Biochemist: What surface does this antibody Fv cover on its target, a HicB-like antitoxin domain-containing protein from Sphingomonadaceae?

The target sequence is: MTHYIGVVHKDADSSYGIAFPDLPGCFSAGESLAELERNAIEALELFLDGEDVEAFPASDMTDIRAGLPEDDQGAMLMAVPFVRSGGRTVRVNFTVDAATLAAIDAAAKRRKLSRSAFLVSAAHNEMSGAH

The starting Fv is: VH: EVQLVQSGAEVKKPGASVKVSCKASGYTFTKSFIYWVRQAPGQGLEWIGEIRTKRGKTNFNEKFKSRATLTVDTSTSTAYLELSSLRSEDTAVYYCARFRYEIYWGQGTLVTVSS VL: DIQMTQSPSSLSASVGDRVTITCKASQNIFNLLAWFQQKPGKAPKGLIRSANTLESGVPSRFSGSGSGTDFTLTISSLQPEDFATYYCQQLYRLSFTFGQGTKVEIK

Computed backbone of the complex, before any changes:
Amino acid sequence: MTHYIGVVHKDADSSYGIAFPDLPGCFSAGESLAELERNAIEALELFLDGEDVEAFPASDMTDIRAGLPEDDQGAMLMAVPFVRSGGRTVRVNFTVDAATLAAIDAAAKRRKLSRSAFLVSAAHNEMSGAH
Amino acid sequence: EVQLVQSGAEVKKPGASVKVSCKASGYTFTKSFIYWVRQAPGQGLEWIGEIRTKRGKTNFNEKFKSRATLTVDTSTSTAYLELSSLRSEDTAVYYCARFRYEIYWGQGTLVTVSS
Amino acid sequence: DIQMTQSPSSLSASVGDRVTITCKASQNIFNLLAWFQQKPGKAPKGLIRSANTLESGVPSRFSGSGSGTDFTLTISSLQPEDFATYYCQQLYRLSFTFGQGTKVEIK
């Protein structure tokens, strides 16, 4: 699992911001560090969706800290995980009771998603902490 | 292919509001950031703000924060910029852009504010 | 806000010349800088991301270099279609500010 190092900034307005030196324009914000982390995970997913992470090498935290500007010497660094969706489709099988499957299919249909697309989306949301 | 198609030119009086639309196609709309930039005649580019299309989270240039509203309609894959309390200096071409590693721009919307 | 200062504000050059445009950030922005080209009456077009990575479909005569505070866009052999205004933009901290632009005129 790839982690990208975010540089955390706190403004006088009590909100936190995070920027990623390895991912230009990938920015997120939150009112607390917990919210910031959740939003940052989502930001990585949006930025890197469908891409090969090898095209965006992640720097070590040590290198990011060494390169911090003087004004950011006291900045917090956060290692934010990116969960790959995978480069190719693999067939998997599950066992699930019929009532649960019917509920899954109904929810997928409401979003105009296939069963597979719905399940993958739900798993991504759970891994990012979205509830 | 990714396309961003903006609404047509607008003529407004000072004090009015304008709402510019930006309809996206060719990609999954909820998996993107849309940002807005303007350019006054003969001037440079000015970043207005951004919206995360999945949950509608926004970030603004402080200059516009009190007058600008960014929204999305995921059912139509459309982003909106609304700018209120218009002044003559708000006359500009307004651009939307889908920002990821590749940047796709809308064609621009001229907003003219005149008495 | 992080100020982005471009030099020169304008220049005139001949076809085939090597053109260099600089962009200086008021603080270290790592390599989080993009370059854009804008022709009159057109939307901006992305040229370079992450200071040195060419966008898809951009001719190889364009290159970018630099990190930290000092960045350079180079056109190795200027072509007639390169008449345009060029902008840098920092993508490190809100607001994501642009340089004031550099107008390139072909003699």
């Amino acid at each position: 699992m790839t982690h990208y190092i975010g540089v955390v900034h706190k403004d006088a307005d009590s909100s936190y911001g995070i920027a990623f030196p390895d991912l230009p324009g990938c920015f997120s914000a939150g009112e607390s560090l917990a919210e910031l982390e959740r939003n940052a995970i989502e930001a990585l997913e949006l930025f890197l969706d469908g891409e090969d992470v090898e095209a965006f090498p992640a720097s070590d935290m040590t290198d990011i800290r060494a390169g911090l500007p003087e004004d950011d010497q006291g900045a917090m660094l956060m290692a934010v995980p990116f969960v790959r969706s995978g480069g190719r489709t693999v067939r998997v099988n599950f066992t699930v009771d019929a009532a649960t499957l019917a509920a899954i299919d109904a929810a997928a249909k409401r979003r105009k998603l296939s069963r597979s697309a719905f399940l993958v989306s739900a798993a991504h949301n759970e891994m990012s902490g979205a509830h | 292919e990714v396309q961003l198609v903006q609404s047509g030119a607008e003529v407004k009086k000072p004090g009015a509001s304008v709402k510019v639309s930006c309809k996206a196609s060719g990609y999954t709309f909820t998996k993107s950031f849309i940002y807005w930039v303007r350019q006054a005649p003969g001037q440079g580019l000015e970043w207005i703000g951004e919206i995360r299309t999945k949950r509608g989270k926004t970030n603004f240039n402080e200059k516009f924060k009190s007058r600008a509203t960014l929204t999305v309609d995921t059912s139509t894959s459309t982003a909106y910029l609304e700018l209120s309390s218009l002044r003559s200096e708000d006359t500009a071409v307004y651009y939307c852009a889908r920002f990821r590693y590749e940047i796709y721009w809308g064609q621009g919307t001229l907003v003219t504010v005149s008495s | 806000d992080i100020q982005m200062t471009q030099s020169p504000s304008s220049l005139s050059a001949s076809v085939g010349d090597r053109v260099t445009i600089t962009c200086k950030a008021s603080q270290n922005i790592f390599n989080l800088l993009a370059w854009f080209q804008q022709k009159p009456g057109k939307a901006p077009k992305g040229l370079i991301r992450s200071a040195n990575t060419l966008e898809s479909g951009v001719p190889s005569r364009f290159s970018g270099s630099g990190s930290g505070t000092d960045f350079t866009l180079t056109i190795s052999s200027l072509q007639p279609e390169d008449f345009a205004t060029y902008y840098c933009q920092q993508l490190y901290r809100l607001s994501f500010t642009f340089g004031q632009g550099t107008k390139v005129e072909i003699k």

Structural biologist: It covers a helix bearing both hydrophobic and acidic side chains, the neighbouring strands and some proline-containing loops. The structures and all effects on binding are computed predictions, not measurements. Numbering runs sequentially along each chain; binder residues carry VH or VL, and the others belong to the target.

Biochemist: The first round is VL L32S, where the leucine rests against target P21 and P24. True or false: this swap changes predicted binding very little.

Structural biologist: False; predicted binding improves, and this becomes the parent sequence. The serine keeps only P24, while VL Y92 leaves target H9 for P21. The smaller side chain may make room for that tyrosine.

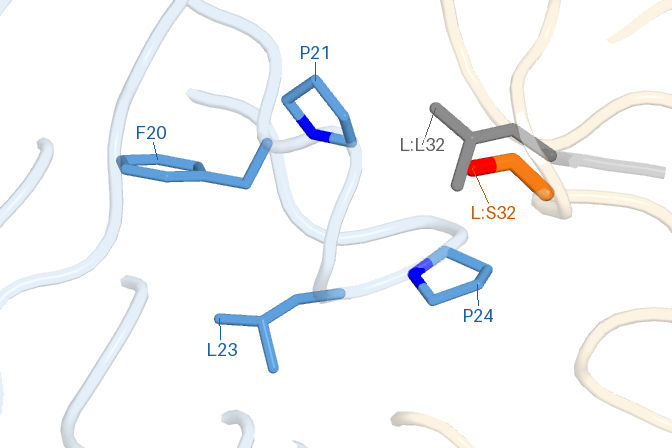
VL L32S is shown near target P21 and P24, with the old side chain gray, the new one orange and target residues blue. The close-ups each come from a single predicted structure, whose polar contacts are dashed; some don't hold up in repeat predictions, and the text doesn't count them.

Biochemist: VL L94 lies against target F27. Hypothetically, would VL L94P make binding worse or better?

Structural biologist: Better, by prediction, so it is kept. Proline also meets F27, so the contacts don't explain the gain. It may stiffen CDR-L3 in a suitable shape.

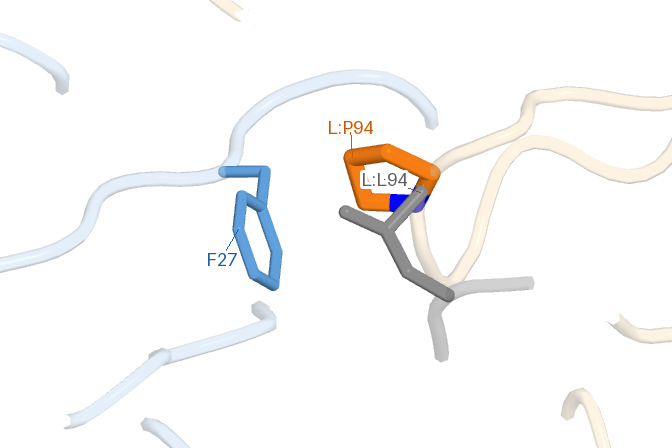
VL L94P is shown beside target F27.

Biochemist: VH Y35 has no consistent contact with the target. Is VH Y35F deleterious?

Structural biologist: No, it is predicted to be neutral, and the parent sequence stands. Phenylalanine makes no lasting contact either, so the hydroxyl seems to matter little at this stage.

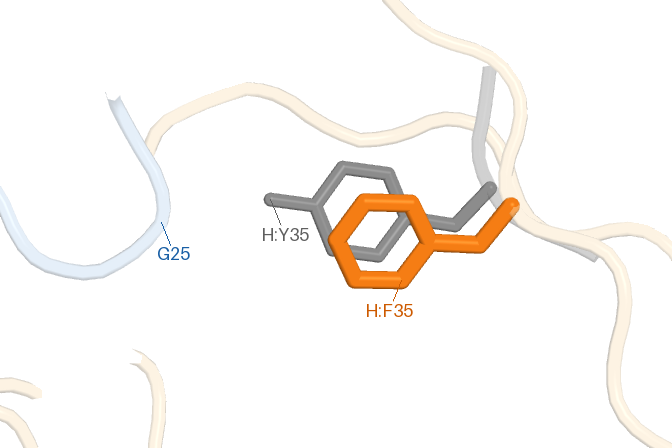
VH Y35F is shown with target G25.

Biochemist: VH F29, in CDR-H1, also stays off the target. Would you expect VH F29Y to destabilise the complex?

Structural biologist: No, the modelled complex is likely stabilised, and the swap stays. The tyrosine doesn't engage the target, but VH K54 now reaches E42, while VH K31 stops leaning on D49 and VH Y101 loses its hydrogen bond to E51. The benefit is presumably indirect, with no clear cause among these contacts.

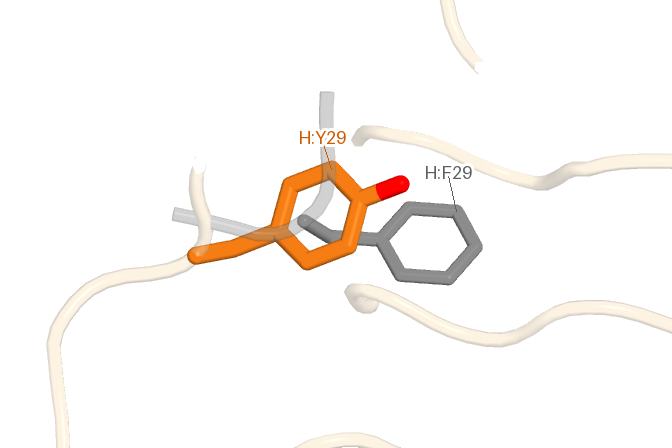
VH F29Y is shown with no target residue close enough to draw.

Biochemist: Next come VH F33M and VL F30L together. The VH ring sits on target A43, L46 and F47, and the VL ring on P21, I64, G67 and L68. Is this a stronger binder than the parent sequence, or a weaker one?

Structural biologist: A weaker one, as predicted here, so both swaps are dropped. Methionine only grazes L46, and leucine keeps P21 and L68 but trades I64 and G67 for P69. Losing broad aromatic faces on hydrophobic patches is a plausible cost, though neither swap can be singled out.

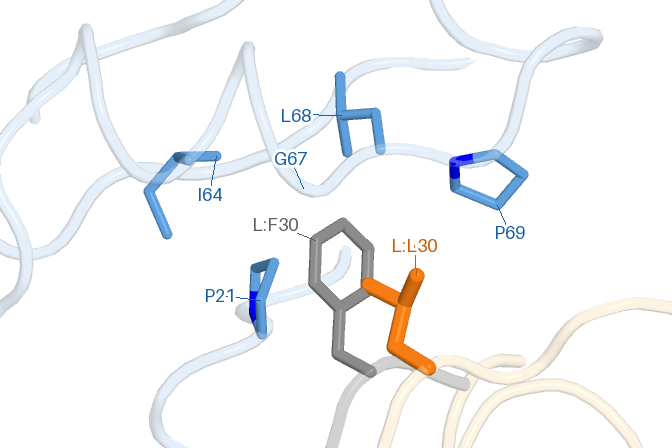
VL F30L is shown among target P21, I64, G67, L68 and P69.

Biochemist: VH K31 touches target L46, and VL Y92 touches A19 and P21. True or false: VH K31H with VL Y92F changes binding very little.

Structural biologist: False; computed binding deteriorates, and neither is kept. Histidine meets D49 instead of L46, while phenylalanine retains A19 and P21 and adds V7. The lost charge or the lost hydroxyl could matter, but these contacts don't settle it.

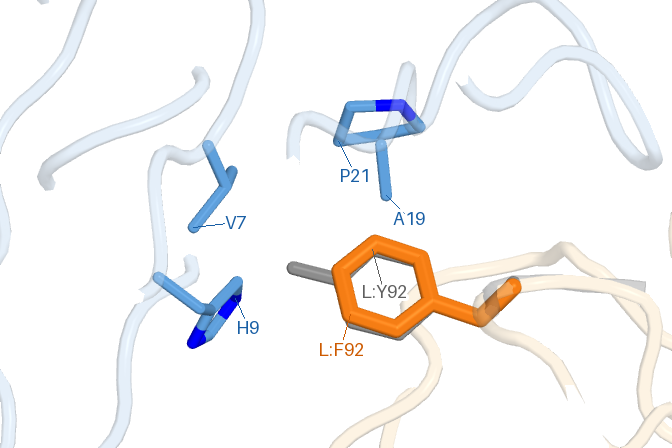
VL Y92F is shown with target V7, H9, A19 and P21.

Biochemist: VH R52 hydrogen-bonds to target S28 and the backbones of F27 and N39, forms a salt bridge with E42, and lies against A43 and L46. Would VH R52K make binding worse or better?

Structural biologist: Better in the prediction, and it joins the parent sequence. Lysine keeps only the F27 backbone bond and the L46 contact, but salt bridges appear from VH K31 to D49 and from VH K54 to E45. A slimmer cation may let those other lysines settle against the acidic surface.

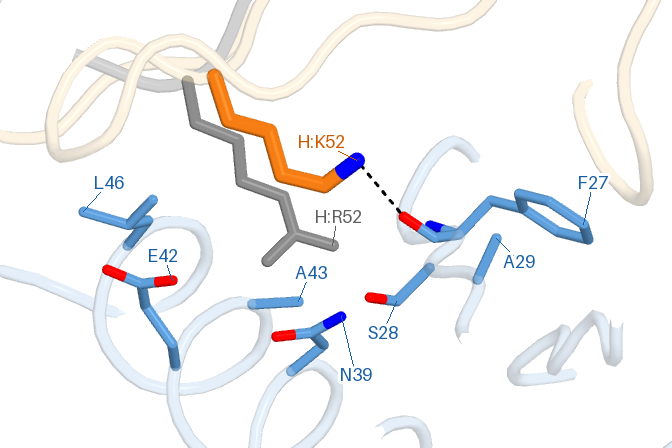
VH R52K is shown with target F27, S28, N39, E42, A43 and L46.

Biochemist: This round combines VH R100K with VL N28T, L91S and P94Y. VH R100 pairs with target E51 and bonds to the F47 and D49 backbones. VL N28 touches P69, VL L91 covers P24 and G25 with a backbone bond to the latter, and VL P94 meets F27. Is the set deleterious?

Structural biologist: Yes, predicted binding is far worse, and all are discarded. The Fv can no longer be placed reliably on the target, so I can't describe new contacts. Disruption of CDR-L3 is one possibility, but no swap is isolated.

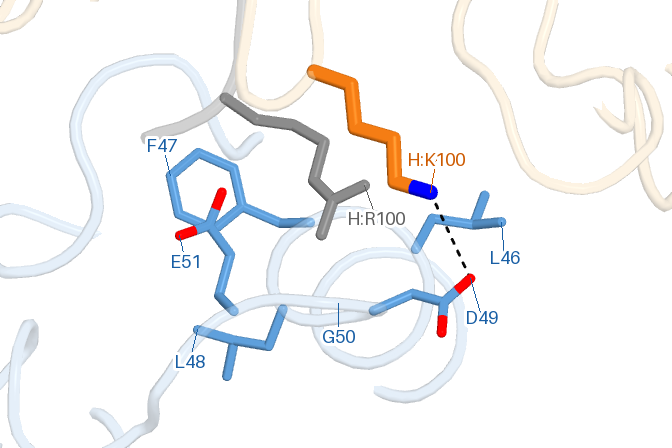
VH R100K is shown near target L46, F47, D49 and E51.

Biochemist: Now take VH I34L, K57I and Y101A with VL S95P. VH Y101 rests on target A55 and F56, VH K57 brushes E35 and N39, and the other two make no regular contact. Would you expect these to destabilise the complex?

Structural biologist: No, I expect a more stable complex, and all four carry forward. VH A101 keeps F56, VH I57 skims N39 and E42, and the other two remain out of contact. VH R100 adds a bond to the L46 backbone and leans on F47, and VL R49 bonds to the A55 backbone, though VH K31 loses its D49 salt bridge. Removing the bulky tyrosine may let its neighbours approach, but the credit belongs to the group.

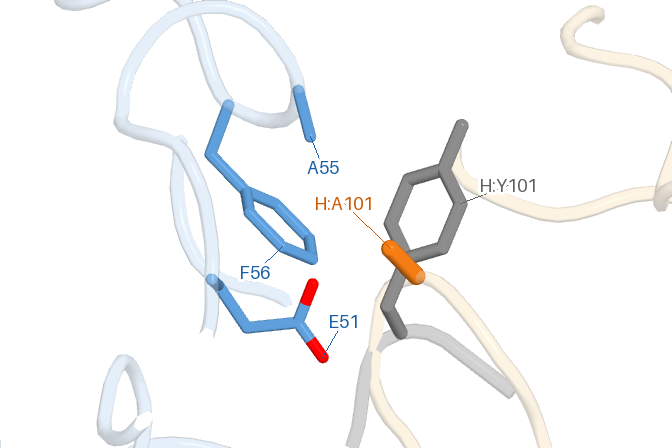
VH Y101A is shown with target E51, A55 and F56.

Biochemist: VH R100 now bonds to the target's L46, F47 and D49 backbones and pairs with E51. VL R93 hydrogen-bonds to H9 and lies along H9 and F27. Which better describes VH R100K with VL R93I: a stronger binder or a weaker one?

Structural biologist: A stronger predicted binder, and the new parent sequence. Lysine keeps the L46 and D49 bonds and touches F47 and E51, without the salt bridge, while the VH A101 backbone gains a bond to E51. Isoleucine still covers H9 and F27, whose rings may suit a nonpolar partner. Either swap could be responsible, but VH R100K alone now seems an unlikely cause of the earlier large loss.

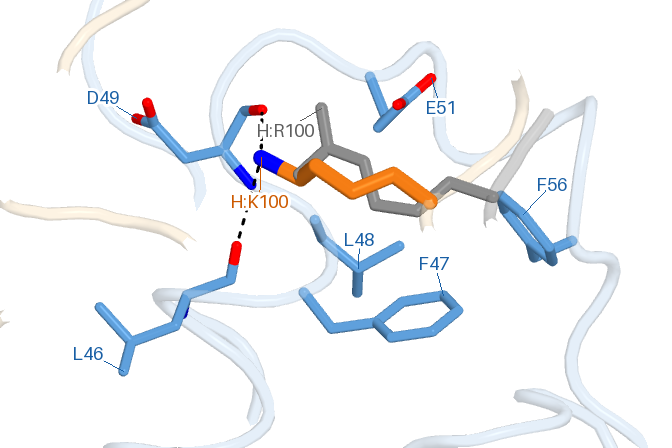
VH R100K is shown with target L46, F47, D49, E51 and F56.

Biochemist: VH F33 nestles among target C26, A43, L46 and F47. True or false: VH F33Y changes binding very little.

Structural biologist: True, according to the prediction, so phenylalanine stays. Tyrosine holds the same contacts and adds a hydrogen bond to the A43 backbone, which perhaps only repays the cost of taking its hydroxyl out of water.

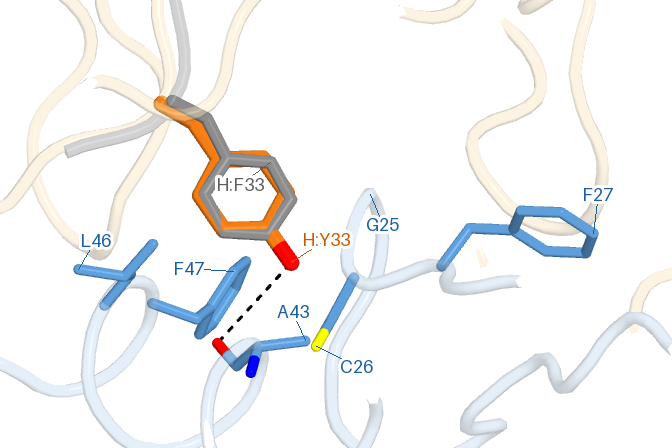
VH F33Y is shown among target C26, A43, L46 and F47.

Biochemist: VH K31 now forms salt bridges with target E45 and D49 and touches L46. Hypothetically, would VH K31H alone make binding worse or better?

Structural biologist: Neither, as modelled, and the lysine remains. Histidine merely touches D49, so those salt bridges appear dispensable. That casts suspicion on VL Y92F in the earlier pair, although the parent sequence has changed since.

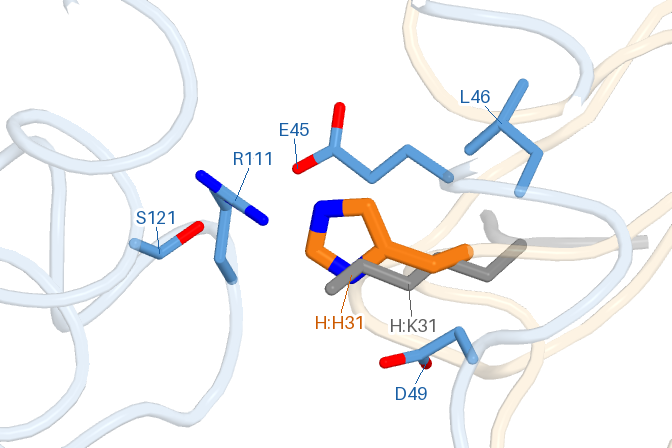
VH K31H is shown near target E45, L46 and D49.

Biochemist: Back at VH F33, with its ring against target C26, A43, L46 and F47, is VH F33L deleterious?

Structural biologist: No, its computed effect is neutral, and it isn't adopted. Leucine makes only glancing contact with G25 and L46, VH K54 slips off E42 and L46, and VL Y92 regains a bond to H9. The contacts don't readily explain this tolerance. The ring seems inessential, so the earlier loss with VH F33M may reflect methionine itself or the accompanying VL F30L.

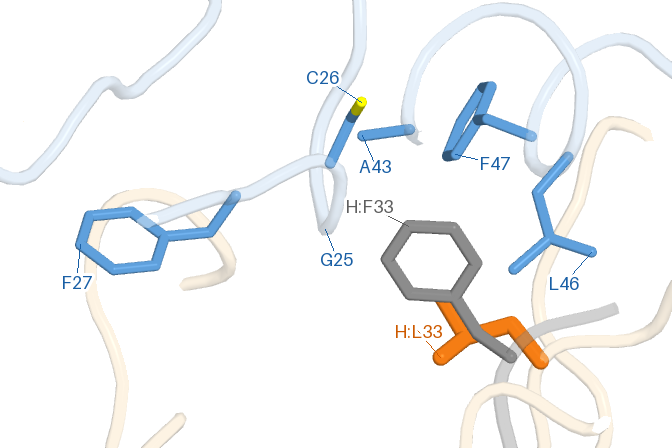
VH F33L is shown with target G25, C26, A43, L46 and F47.

Biochemist: VH S32 just reaches target L46. Would you expect VH S32G to destabilise the complex?

Structural biologist: No, predicted stability likely stays the same, and serine is retained. Glycine has the same faint contact with L46, suggesting that the side chain contributes little.

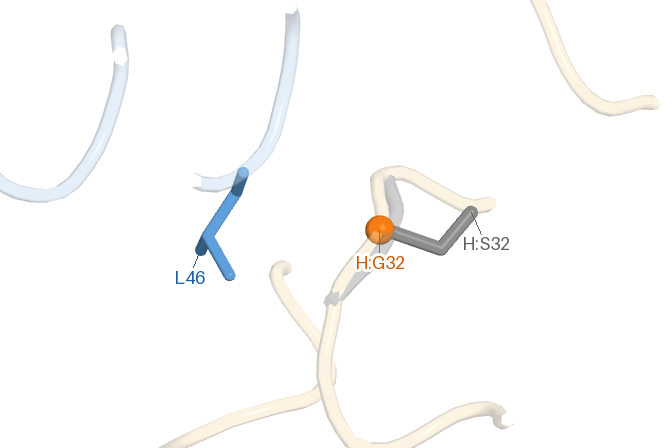
VH S32G is shown beside target L46.

Biochemist: VH R55 hydrogen-bonds to target N39 and forms a salt bridge with E42, while VL F30 covers P21, I64, G67 and L68. Does VH R55E with VL F30W give a stronger binder or a weaker one?

Structural biologist: A weaker one by prediction, so the parent sequence is unchanged. Glutamate puts a negative charge beside E42, tryptophan loses L68, and VH K54 lets go of E42, E45 and L46. Charge repulsion is a likely contributor, but its effect can't be separated from that of the larger ring.

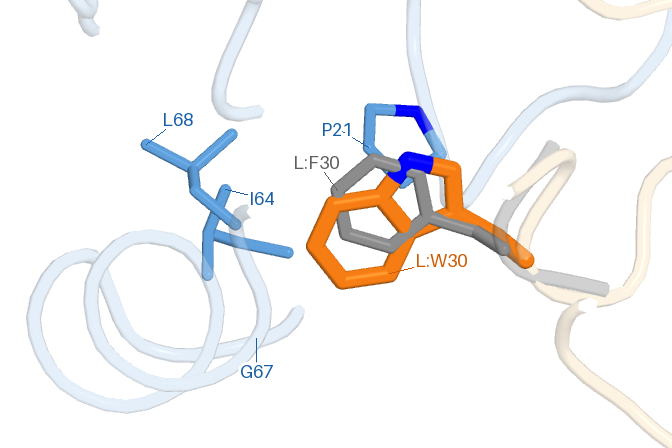
VL F30W is shown with target P21, I64, G67 and L68.

Biochemist: Which design is best overall?

Structural biologist: The one carrying VH F29Y, I34L, R52K, K57I, R100K and Y101A, with VL L32S, R93I, L94P and S95P. It is predicted to bind far better than the starting Fv, through a confidently modelled interface.

Its sequence is: VH: EVQLVQSGAEVKKPGASVKVSCKASGYTYTKSFLYWVRQAPGQGLEWIGEIKTKRGITNFNEKFKSRATLTVDTSTSTAYLELSSLRSEDTAVYYCARFKAEIYWGQGTLVTVSS VL: DIQMTQSPSSLSASVGDRVTITCKASQNIFNSLAWFQQKPGKAPKGLIRSANTLESGVPSRFSGSGSGTDFTLTISSLQPEDFATYYCQQLYIPPFTFGQGTKVEIK

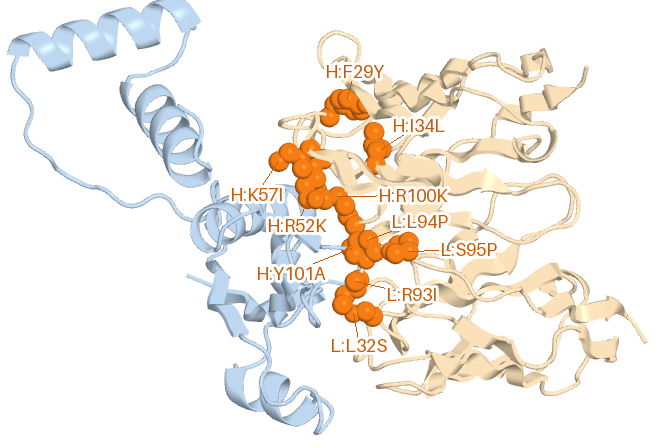
The whole final complex is shown with the target pale blue, the binder pale orange and the side chains that differ from the start as orange spheres.

Biochemist: So what does this target want from a binder?

Structural biologist: The predictions favor positive side chains along the acidic helix, with VH K54 facing E45 and VH R55 facing E42, although the charge at VH 31 is dispensable. They also favor hydrogen bonds to the target's backbone, made here by VH K52, VH K100, VL R49 and VL L91.

The nonpolar patches take hydrophobic partners: VL F30 against P21, I64 and L68, VL Y92 against A19 and P21, VL L91 over P24 and G25, and VL I93 and P94 around F27. Near L46, VH 33 accepts phenylalanine, tyrosine or leucine. Single swaps support a small serine at VL 32, proline at VL 94, lysine at VH 52 and tyrosine at VH 29, while alanine at VH 101 has support only within a group.

The cautions all come from combined swaps and are less certain. The predictions favor keeping negative charge away from E42, leaving VL F30 and Y92 intact, and avoiding a small polar residue at VL 91 alongside a bulky one at VL 94.